# An antibody Fv against a bacterial DUF4911 domain-containing protein

Target, a DUF4911 domain-containing protein: MKPEAPGVPVEAGAPFTVESVGSDQLVRLHFFVPRAAVSTTRFILEGYDHLGVQTSEPGSSHVTWTVPAALRPDAEALLADLLTRLR

Starting heavy (HC) and light (LC) chains, each numbered sequentially: VH: QVQLQQSGAEVKKPGESLKISCEASGYTFTEDPIGWVRQMPGKGLEWMGIIFLNVDYTRYSPPFQGQVTITADRSITTAYLEWSSLKASDTAMYYCARAHDGDGFDGFDPWGQGTLVTVSS VL: DIQMTQSPDSLAVSLGERATINCESSQTLYSAQYGRNSLAWYQQKPGQPPKLLISWASTLASGVPDRFSGSGSGTSFTLTISSLQAEDVAVYYCQQGKGLPFTFGQGTRLEIK

Backbone model:
């Protein structure tokens, strides 16, 4: 796992990175948003039943979505859409 | 200091369109979502939907999906609730409320004063 | 969706006595990200918008008298008014903020006995 530098904005094109979690069927999507948007991404993720769990350090702009590998395409599509709208 | 000011009461007929407004002041508009809540006469509170203003993303409670549209205009710090074709069953009080979201959701505070919508023939 | 159920639907309590309102959720309201339960309480007097009383199950909102308190965790929560005042006559609602769609309890009407 490689955290990106604190702060904003999220880079265009490939706005998040993907980390496979061991031999488990989980992946982590790492991205950055303004601190004011951290709760927004959580609310939106939690609104998609069982898609994933968001974590972040207090006060950090670095956000992680942990999702089942089987749901990775859905999670990536949602995240890409959200990050495009934050612009 | 933080205030939500809603547009005035409406008397409409079935089939007419309507767009009511909620103007925010006293905080950075894009930082906190705006939710809409319906209260039918003599009934409880029903969450209709929410707009996340920093992403222009909207979620609806299932009964309201496709029945109303929530939008916002950031340039005048205003959120809207819109019907394309009102029904008599849309008669209710409608509140907007700020989903205060510091380190997580702190509840809806403040609420607008409400907009009474009466739909009758 | 997370269902919220309040009990009782109404109650009458004598001035100065304790009033207790319960709220049950169909799923846990504990947020792992914030380490707290995402449950709010609101008061609504006739002709007025709802007013936030308590957030995160137990945190009093600004300007709310300390006779109001909230407790509970997981799926079971309680609003307590330690010494009922005349101005506390209202309908009280719980509301979960754990997941979308947000949902309210059906409301509890509090009256003076």
């Amino acid at each position: 796992m490689k955290p990106e530098a604190p702060g904003v904005p999220v880079e265009a094109g490939a706005p998040f990175t993907v980390e496979s979690v061991g031999s488990d069927q989980l992946v982590r999507l790492h991205f950055f948003v303004p601190r004011a948007a951290v709760s927004t991404t959580r609310f939106i993720l939690e609104g998609y039943d069982h898609l994933g769990v968001q974590t972040s350090e207090p006060g950090s702009s670095h956000v992680t979505w942990t999702v089942p590998a089987a749901l990775r395409p859905d999670a990536e599509a949602l995240l890409a859409d959200l990050l495009t709208r934050l612009r | 200091q933080v205030q939500l000011q809603q547009s005035g009461a409406e008397v409409k007929k079935p089939g007419e369109s309507l767009k009511i407004s909620c103007e925010a002041s006293g905080y950075t508009f894009t930082e906190d979502p705006i939710g809409w809540v319906r209260q039918m006469p003599g009934k409880g509170l029903e969450w209709m939907g929410i707009i996340f203003l920093n992403v222009d993303y909207t979620r609806y409670s299932p009964p309201f999906q496709g029945q109303v549209t929530i939008t916002a205009d950031r340039s005048i710090t205003t959120a809207y609730l819109e019907w394309s074709s009102l029904k008599a069953s849309d008669t209710a009080m409608y509140y907007c409320a700020r989903a205060h979201d510091g380190d997580g959701f702190d509840g809806f505070d403040p609420w607008g004063q409400g907009t009474l919508v009466t739909v009758s023939s | 969706d997370i269902q919220m159920t309040q009990s009782p639907d109404s109650l009458a309590v004598s001035l100065g006595e304790r009033a207790t309102i319960n709220c049950e959720s169909s799923q846990t309201l504990y947020s792992a990200q914030y380490g707290r339960n995402s449950l709010a309480w609101y008061q609504q007097k006739p002709g007025q918008p709802p007013k936030l009383l308590i957030s995160w199950a137990s945190t009093l909102a600004s300007g709310v008298p300390d006779r109001f308190s909230g407790s509970g965790s997981g799926t079971s929560f309680t609003l307590t008014i330690s010494s009922l005042q005349a101005e506390d006559v209202a309908v009280y609602y719980c509301q979960q903020g754990k997941g979308l769609p947000f949902t309210f309890g059906q409301g509890t009407r509090l009256e003076i006995k």

All structures and binding outcomes here were computational predictions, not measurements.

## The heavy-chain loops and the Phe43 surface

When we introduced HC F52Y, Y57P and D101E with LC G97Y, predicted binding became much looser. HC Phe52 had rested against target Thr40, Phe43 and Ile44, and HC Tyr57 against Ile44. The variant could not be placed reliably, so its new contacts were unknown. Adding a hydroxyl and removing a ring may have disturbed this largely nonpolar patch.

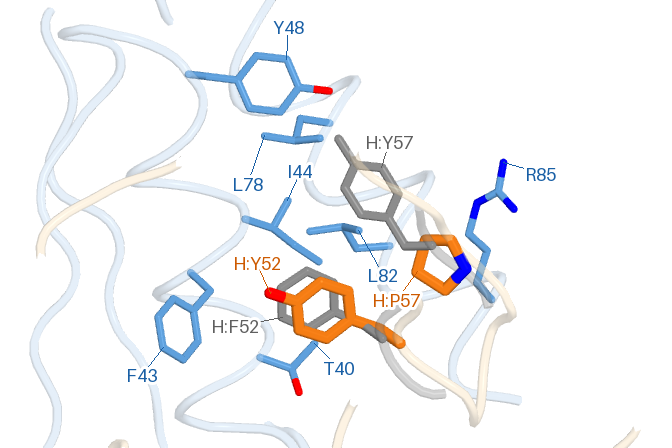
HC F52Y and Y57P overlaid on the earlier pose near target Thr40, Phe43 and Ile44, with old side chains gray, new ones orange and target residues blue. The close-ups each come from a single predicted structure, whose polar contacts are dashed; only those that persist from model to model count as bonds in the text.

After HC H100K and F105P with LC A32I and L100H, the binder was predicted to bind more tightly, and this became the running best. The pose shifted. HC Pro105 kept phenylalanine's contact with target Phe43 and also reached Glu46. LC His100 formed a backbone-to-backbone hydrogen bond with target Gly47, which leucine had only grazed. LC Ile32 brushed target Val53, while HC Lys100 made no lasting contact. Elsewhere, LC Ser31 gained a hydrogen bond to Glu46 and LC Gln33 lost one to target Ser56. No single edit could be credited.

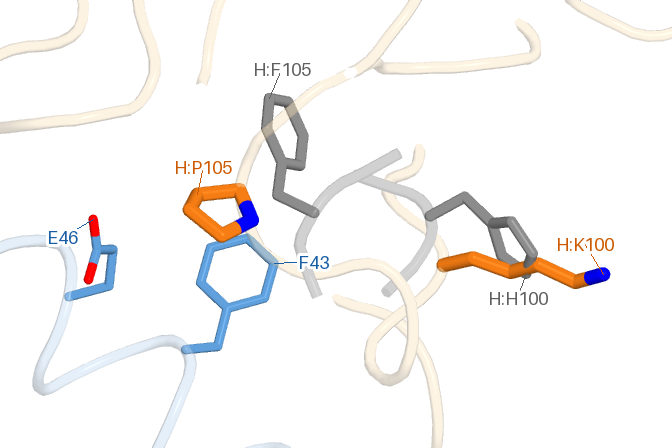
HC F105P and H100K with target Phe43 and Glu46, the old binder overlaid on the new pose.

In this binder, HC R59F, D101Y and G104R with LC Y34F sharply reduced predicted binding. HC Arg59 had hydrogen-bonded to the backbone of target Gly47, and LC Tyr34 to that of Phe43. Phenylalanine side chains cannot donate such bonds, which may partly explain why no dependable pose emerged.

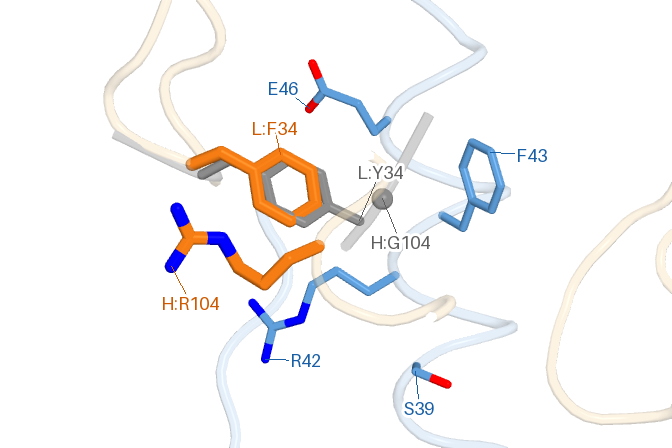
LC Y34F and HC G104R near target Ser39, Arg42, Phe43 and Glu46.

The modeled complex suggested that HC A99M, versus the running best, greatly loosened binding. Ala99 had lain directly against target Phe43. Methionine's placement was uncertain, but the result implied little spare room beside that ring.

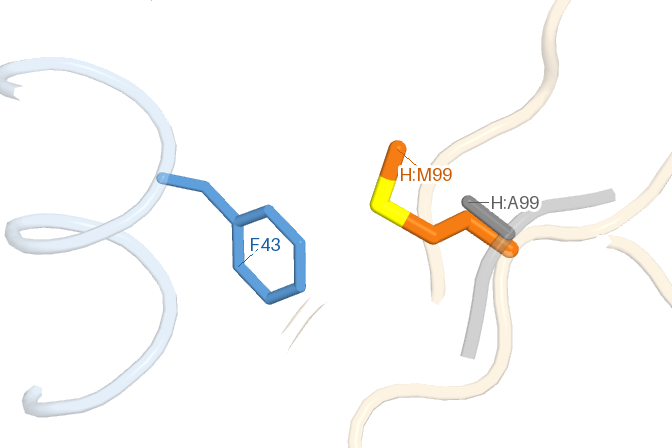
HC A99M beside target Phe43.

When we introduced HC A99P and LC S31N, we saw far weaker predicted binding, with no settled pose. Proline may have distorted the backbone next to target Phe43, or the longer asparagine may have missed serine's hydrogen bond to target Glu46.

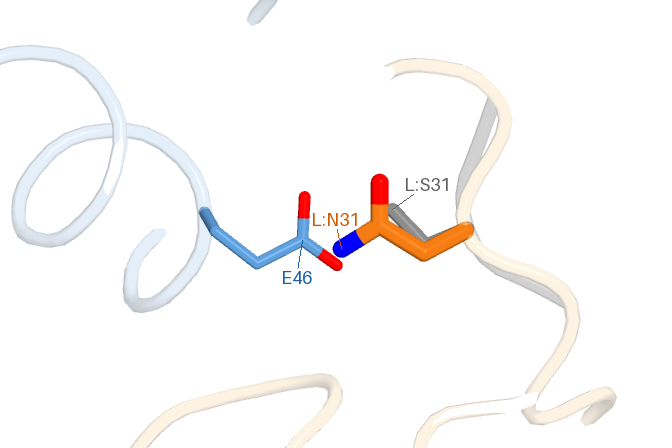
LC S31N overlaid on the earlier pose beside target Glu46.

## The polar contacts and their neighbors

After HC P33S, N54I and V55P with LC K98H, the binder was expected to bind much more loosely. HC Asn54 had hydrogen-bonded to target Thr40 and the Ala36 backbone, which isoleucine's side chain cannot do. HC Pro33 had touched target Phe43, and LC Lys98 had formed a salt bridge with target Asp49. With the new arrangement unresolved, any of these contacts could have mattered.

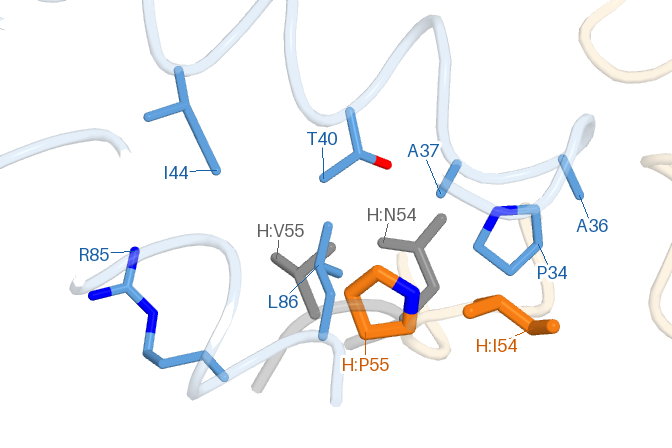
HC N54I and V55P near target Ala36, Thr40 and Leu86.

In this binder, LC Y34R reduced predicted binding and left the pose in doubt. Tyrosine had lain against target Arg42 and Glu46 while bonding to the Phe43 backbone. Although arginine could in principle pair with Glu46, the loss of the ring and repulsion from Arg42 perhaps counted for more.

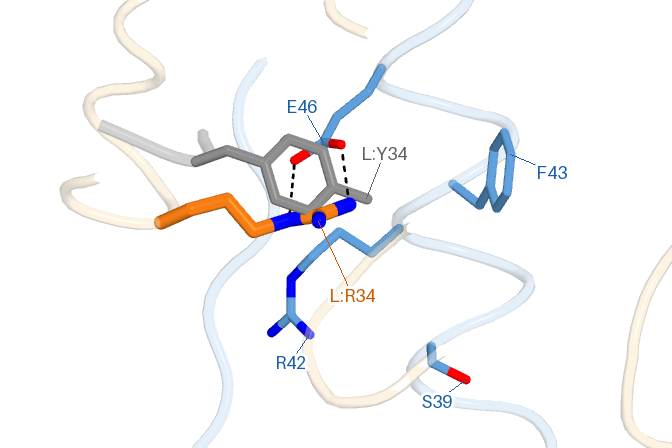
LC Y34R near target Arg42, Phe43 and Glu46.

Modeling suggested that HC R59S and D101Y loosened binding substantially, without yielding a credible complex. Serine was probably too short to replace arginine's contacts with target Gly47 and Tyr48. HC Asp101 had hydrogen-bonded to target Ser39 and Thr40, where a tyrosine ring may have been too bulky.

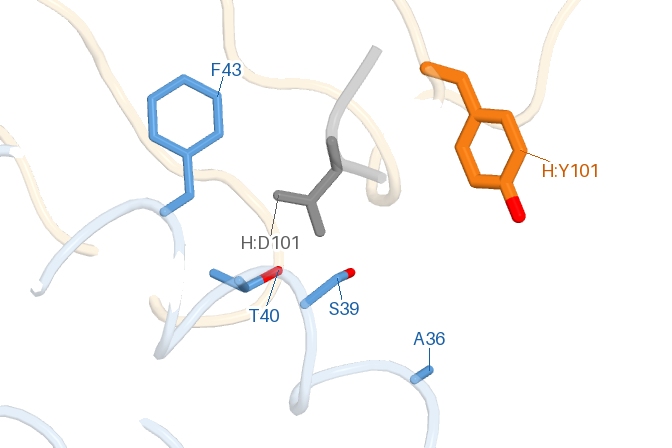
HC D101Y overlaid on the earlier pose near target Ser39 and Thr40.

When we introduced HC Y57V and LC H100L, predicted binding fell steeply and the pose became uncertain. HC Tyr57 had spanned target Ile44, Leu82 and Arg85 and hydrogen-bonded to Tyr48, a reach valine probably lacked. The LC edit restored the original leucine, possibly weakening the contact with target Gly47.

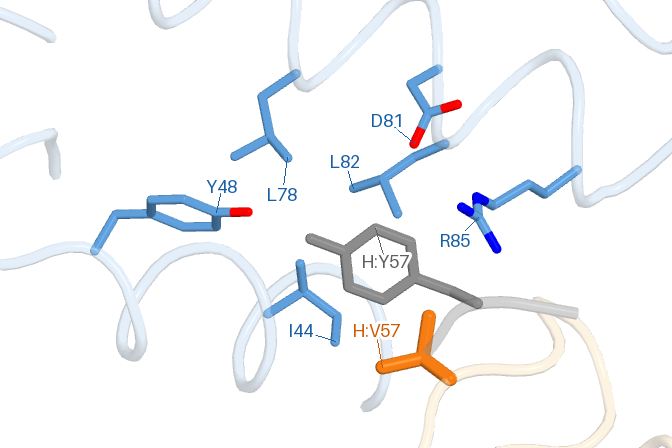
HC Y57V near target Ile44, Tyr48, Leu82 and Arg85.

After HC I50L, N54S, D56M and Y57S, the binder was predicted to bind far more loosely. In the running best, these residues had touched target Phe43, Thr40, Arg85 and Ile44, respectively. No trustworthy pose remained, but the two small serines plausibly left gaps along the target's helices.

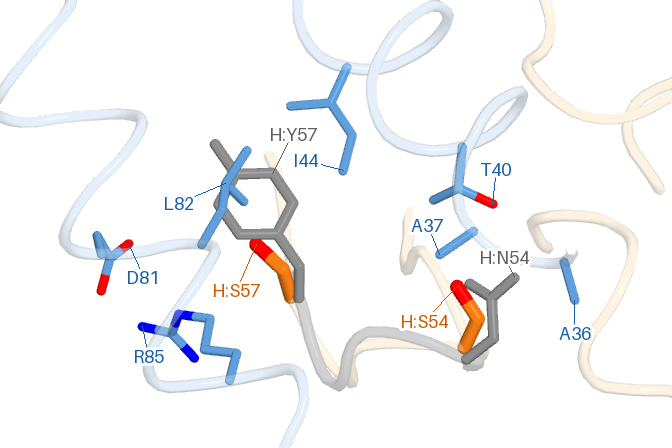
HC N54S and Y57S overlaid on the earlier pose near target Thr40, Ile44 and Leu82.

In this binder, HC D101A greatly boosted predicted binding and became the running best. Aspartate had made hydrogen bonds with target Ser39 and Thr40, whereas alanine simply rested on Ser39. Those bonds may not have repaid the cost of stripping water from a carboxylate. A small, neutral side chain would avoid that cost, consistent also with the poor showing of the variants carrying glutamate or tyrosine here.

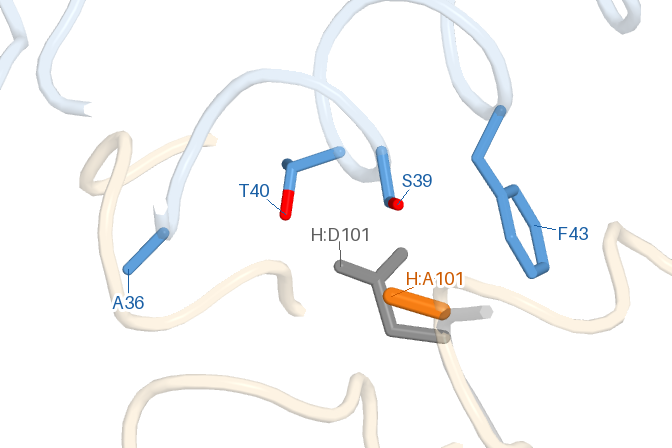
HC D101A beside target Ser39 and Thr40.

## The Glu46 and Leu82 flanks

Modeling suggested that HC N54Y and K100F with LC Q33I and Y34Q greatly loosened binding versus the running best. LC Gln33 had hydrogen-bonded to target Glu46 and the backbones of Arg42 and Gln54. Isoleucine could not supply that network, and the neighboring tyrosine ring was gone too. These were plausible causes, although the variant's own contacts could not be established.

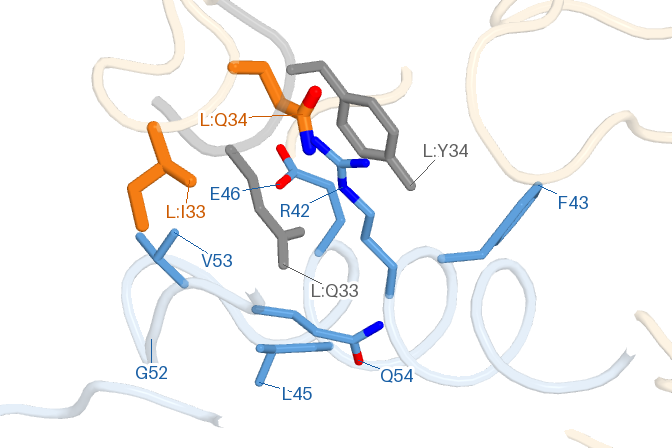
LC Q33I and Y34Q overlaid on the earlier pose near target Arg42, Glu46 and Gln54.

When we introduced HC V55N, Y57L and R59P with LC Y34L, predicted binding was again much weaker, with no clear pose. HC Val55 had touched target Thr40 and Leu82, where polar asparagine may have fitted poorly. The other edits removed two aromatic rings and the arginine that had bonded to target Gly47.

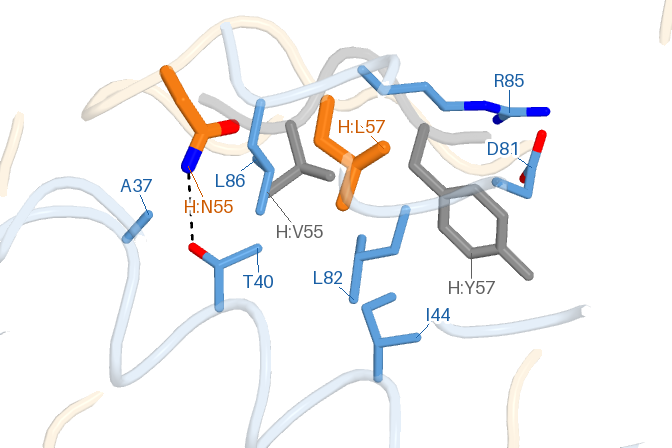
HC Y57L and V55N near target Thr40, Ile44 and Leu82.

After HC V55L and Y57F, the binder was expected to bind more tightly, and both edits entered the running best. Leu55 kept valine's contact with target Thr40 and exchanged Leu82 for Leu86. Phe57 still covered target Ile44, Leu82 and Arg85 but lacked tyrosine's hydrogen bond to Tyr48. That bond thus appeared dispensable, and the pair may have suited the nonpolar surface better, though their contributions were not separated.

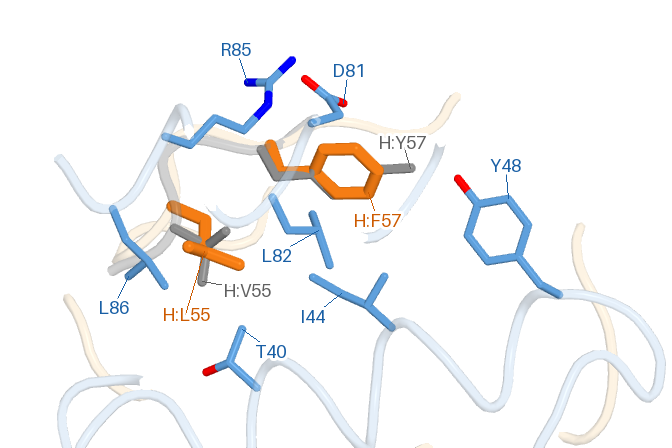
HC Y57F and V55L near target Ile44, Leu82, Arg85 and Leu86.

In this binder, HC F52K, F57I and G102P with LC G97N severely reduced predicted binding. Both phenylalanines had met target Ile44, while the glycines had only skimmed target Ser39 and Glu46. The variant's position was unreliable, but losing both rings and bringing a charge toward target Phe43 were probable liabilities.

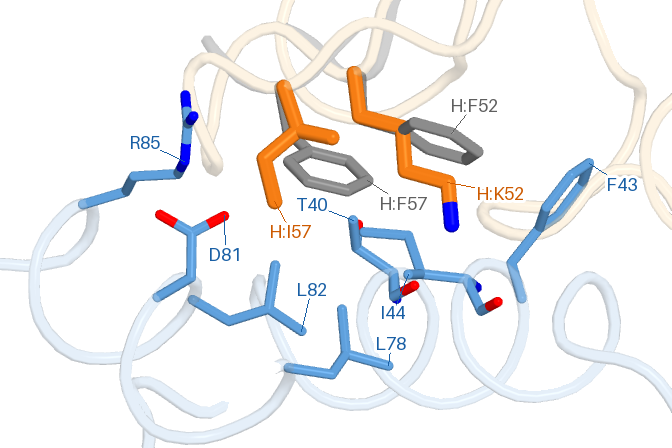
HC F57I and F52K overlaid on the earlier pose near target Phe43, Ile44 and Leu82.

Modeling suggested that HC N54Y and LC S31T loosened binding considerably, leaving the complex ill-defined. Tyrosine was probably too large to reproduce asparagine's hydrogen bonds to target Ala36 and Thr40. Threonine retained a hydroxyl, but its methyl group might have hindered the bond to target Glu46.

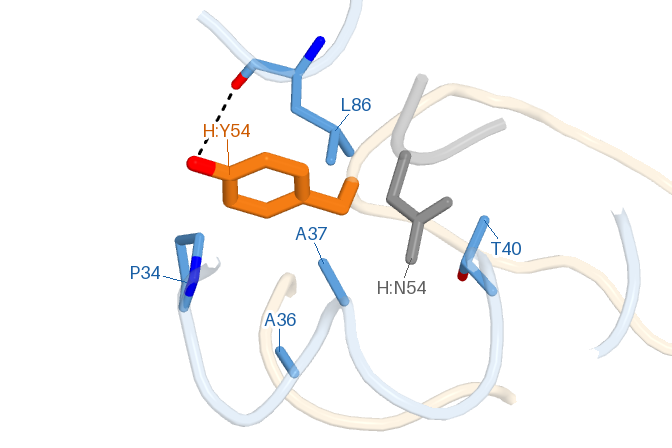
HC N54Y near target Ala36 and Thr40.

## The interface as a whole

The best design carried HC V55L, Y57F, H100K, D101A and F105P with LC A32I and L100H. Its interface was modeled with confidence, and it was predicted to bind far more tightly than the starting design.

Its sequence was: VH: QVQLQQSGAEVKKPGESLKISCEASGYTFTEDPIGWVRQMPGKGLEWMGIIFLNLDFTRYSPPFQGQVTITADRSITTAYLEWSSLKASDTAMYYCARAKAGDGPDGFDPWGQGTLVTVSS VL: DIQMTQSPDSLAVSLGERATINCESSQTLYSIQYGRNSLAWYQQKPGQPPKLLISWASTLASGVPDRFSGSGSGTSFTLTISSLQAEDVAVYYCQQGKGHPFTFGQGTRLEIK

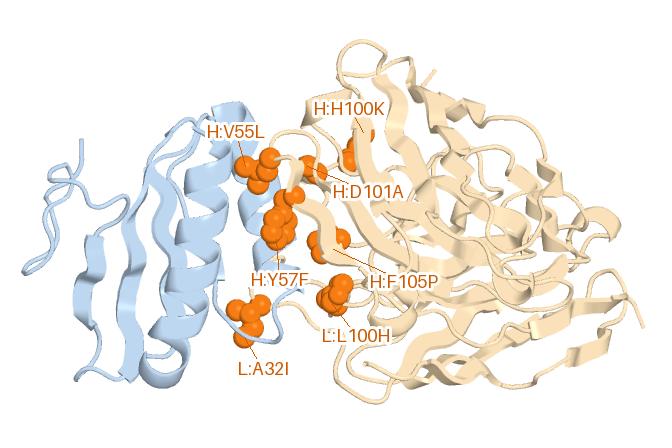
The whole final complex, with the target pale blue, the binder pale orange and side chains that differ from the start as orange spheres.

The predictions favored a nonpolar enclosure for target Phe43, formed by HC Pro33, Ile50, Phe52, Ala99 and Pro105 with LC Phe102. Beside it, they favored an aromatic ring at HC 57 over target Ile44, Leu82 and Arg85, an aliphatic side chain at HC 55, and a small, neutral one at HC 101 against target Ser39.

Around this core, the favored design kept well-placed polar groups: HC Asn54 at target Ala36 and Thr40, HC Arg59 at Gly47, and LC Ser31, Gln33 and Lys98 at Glu46, with LC Tyr34 lying against Arg42.

The clearest things to avoid, each tested alone, were methionine's bulk at HC 99, aspartate at HC 101 and arginine at LC 34. Variants that removed the ring at HC 57 or replaced HC Asn54, HC Arg59 or LC Ser31 were also disfavored, though always alongside other edits.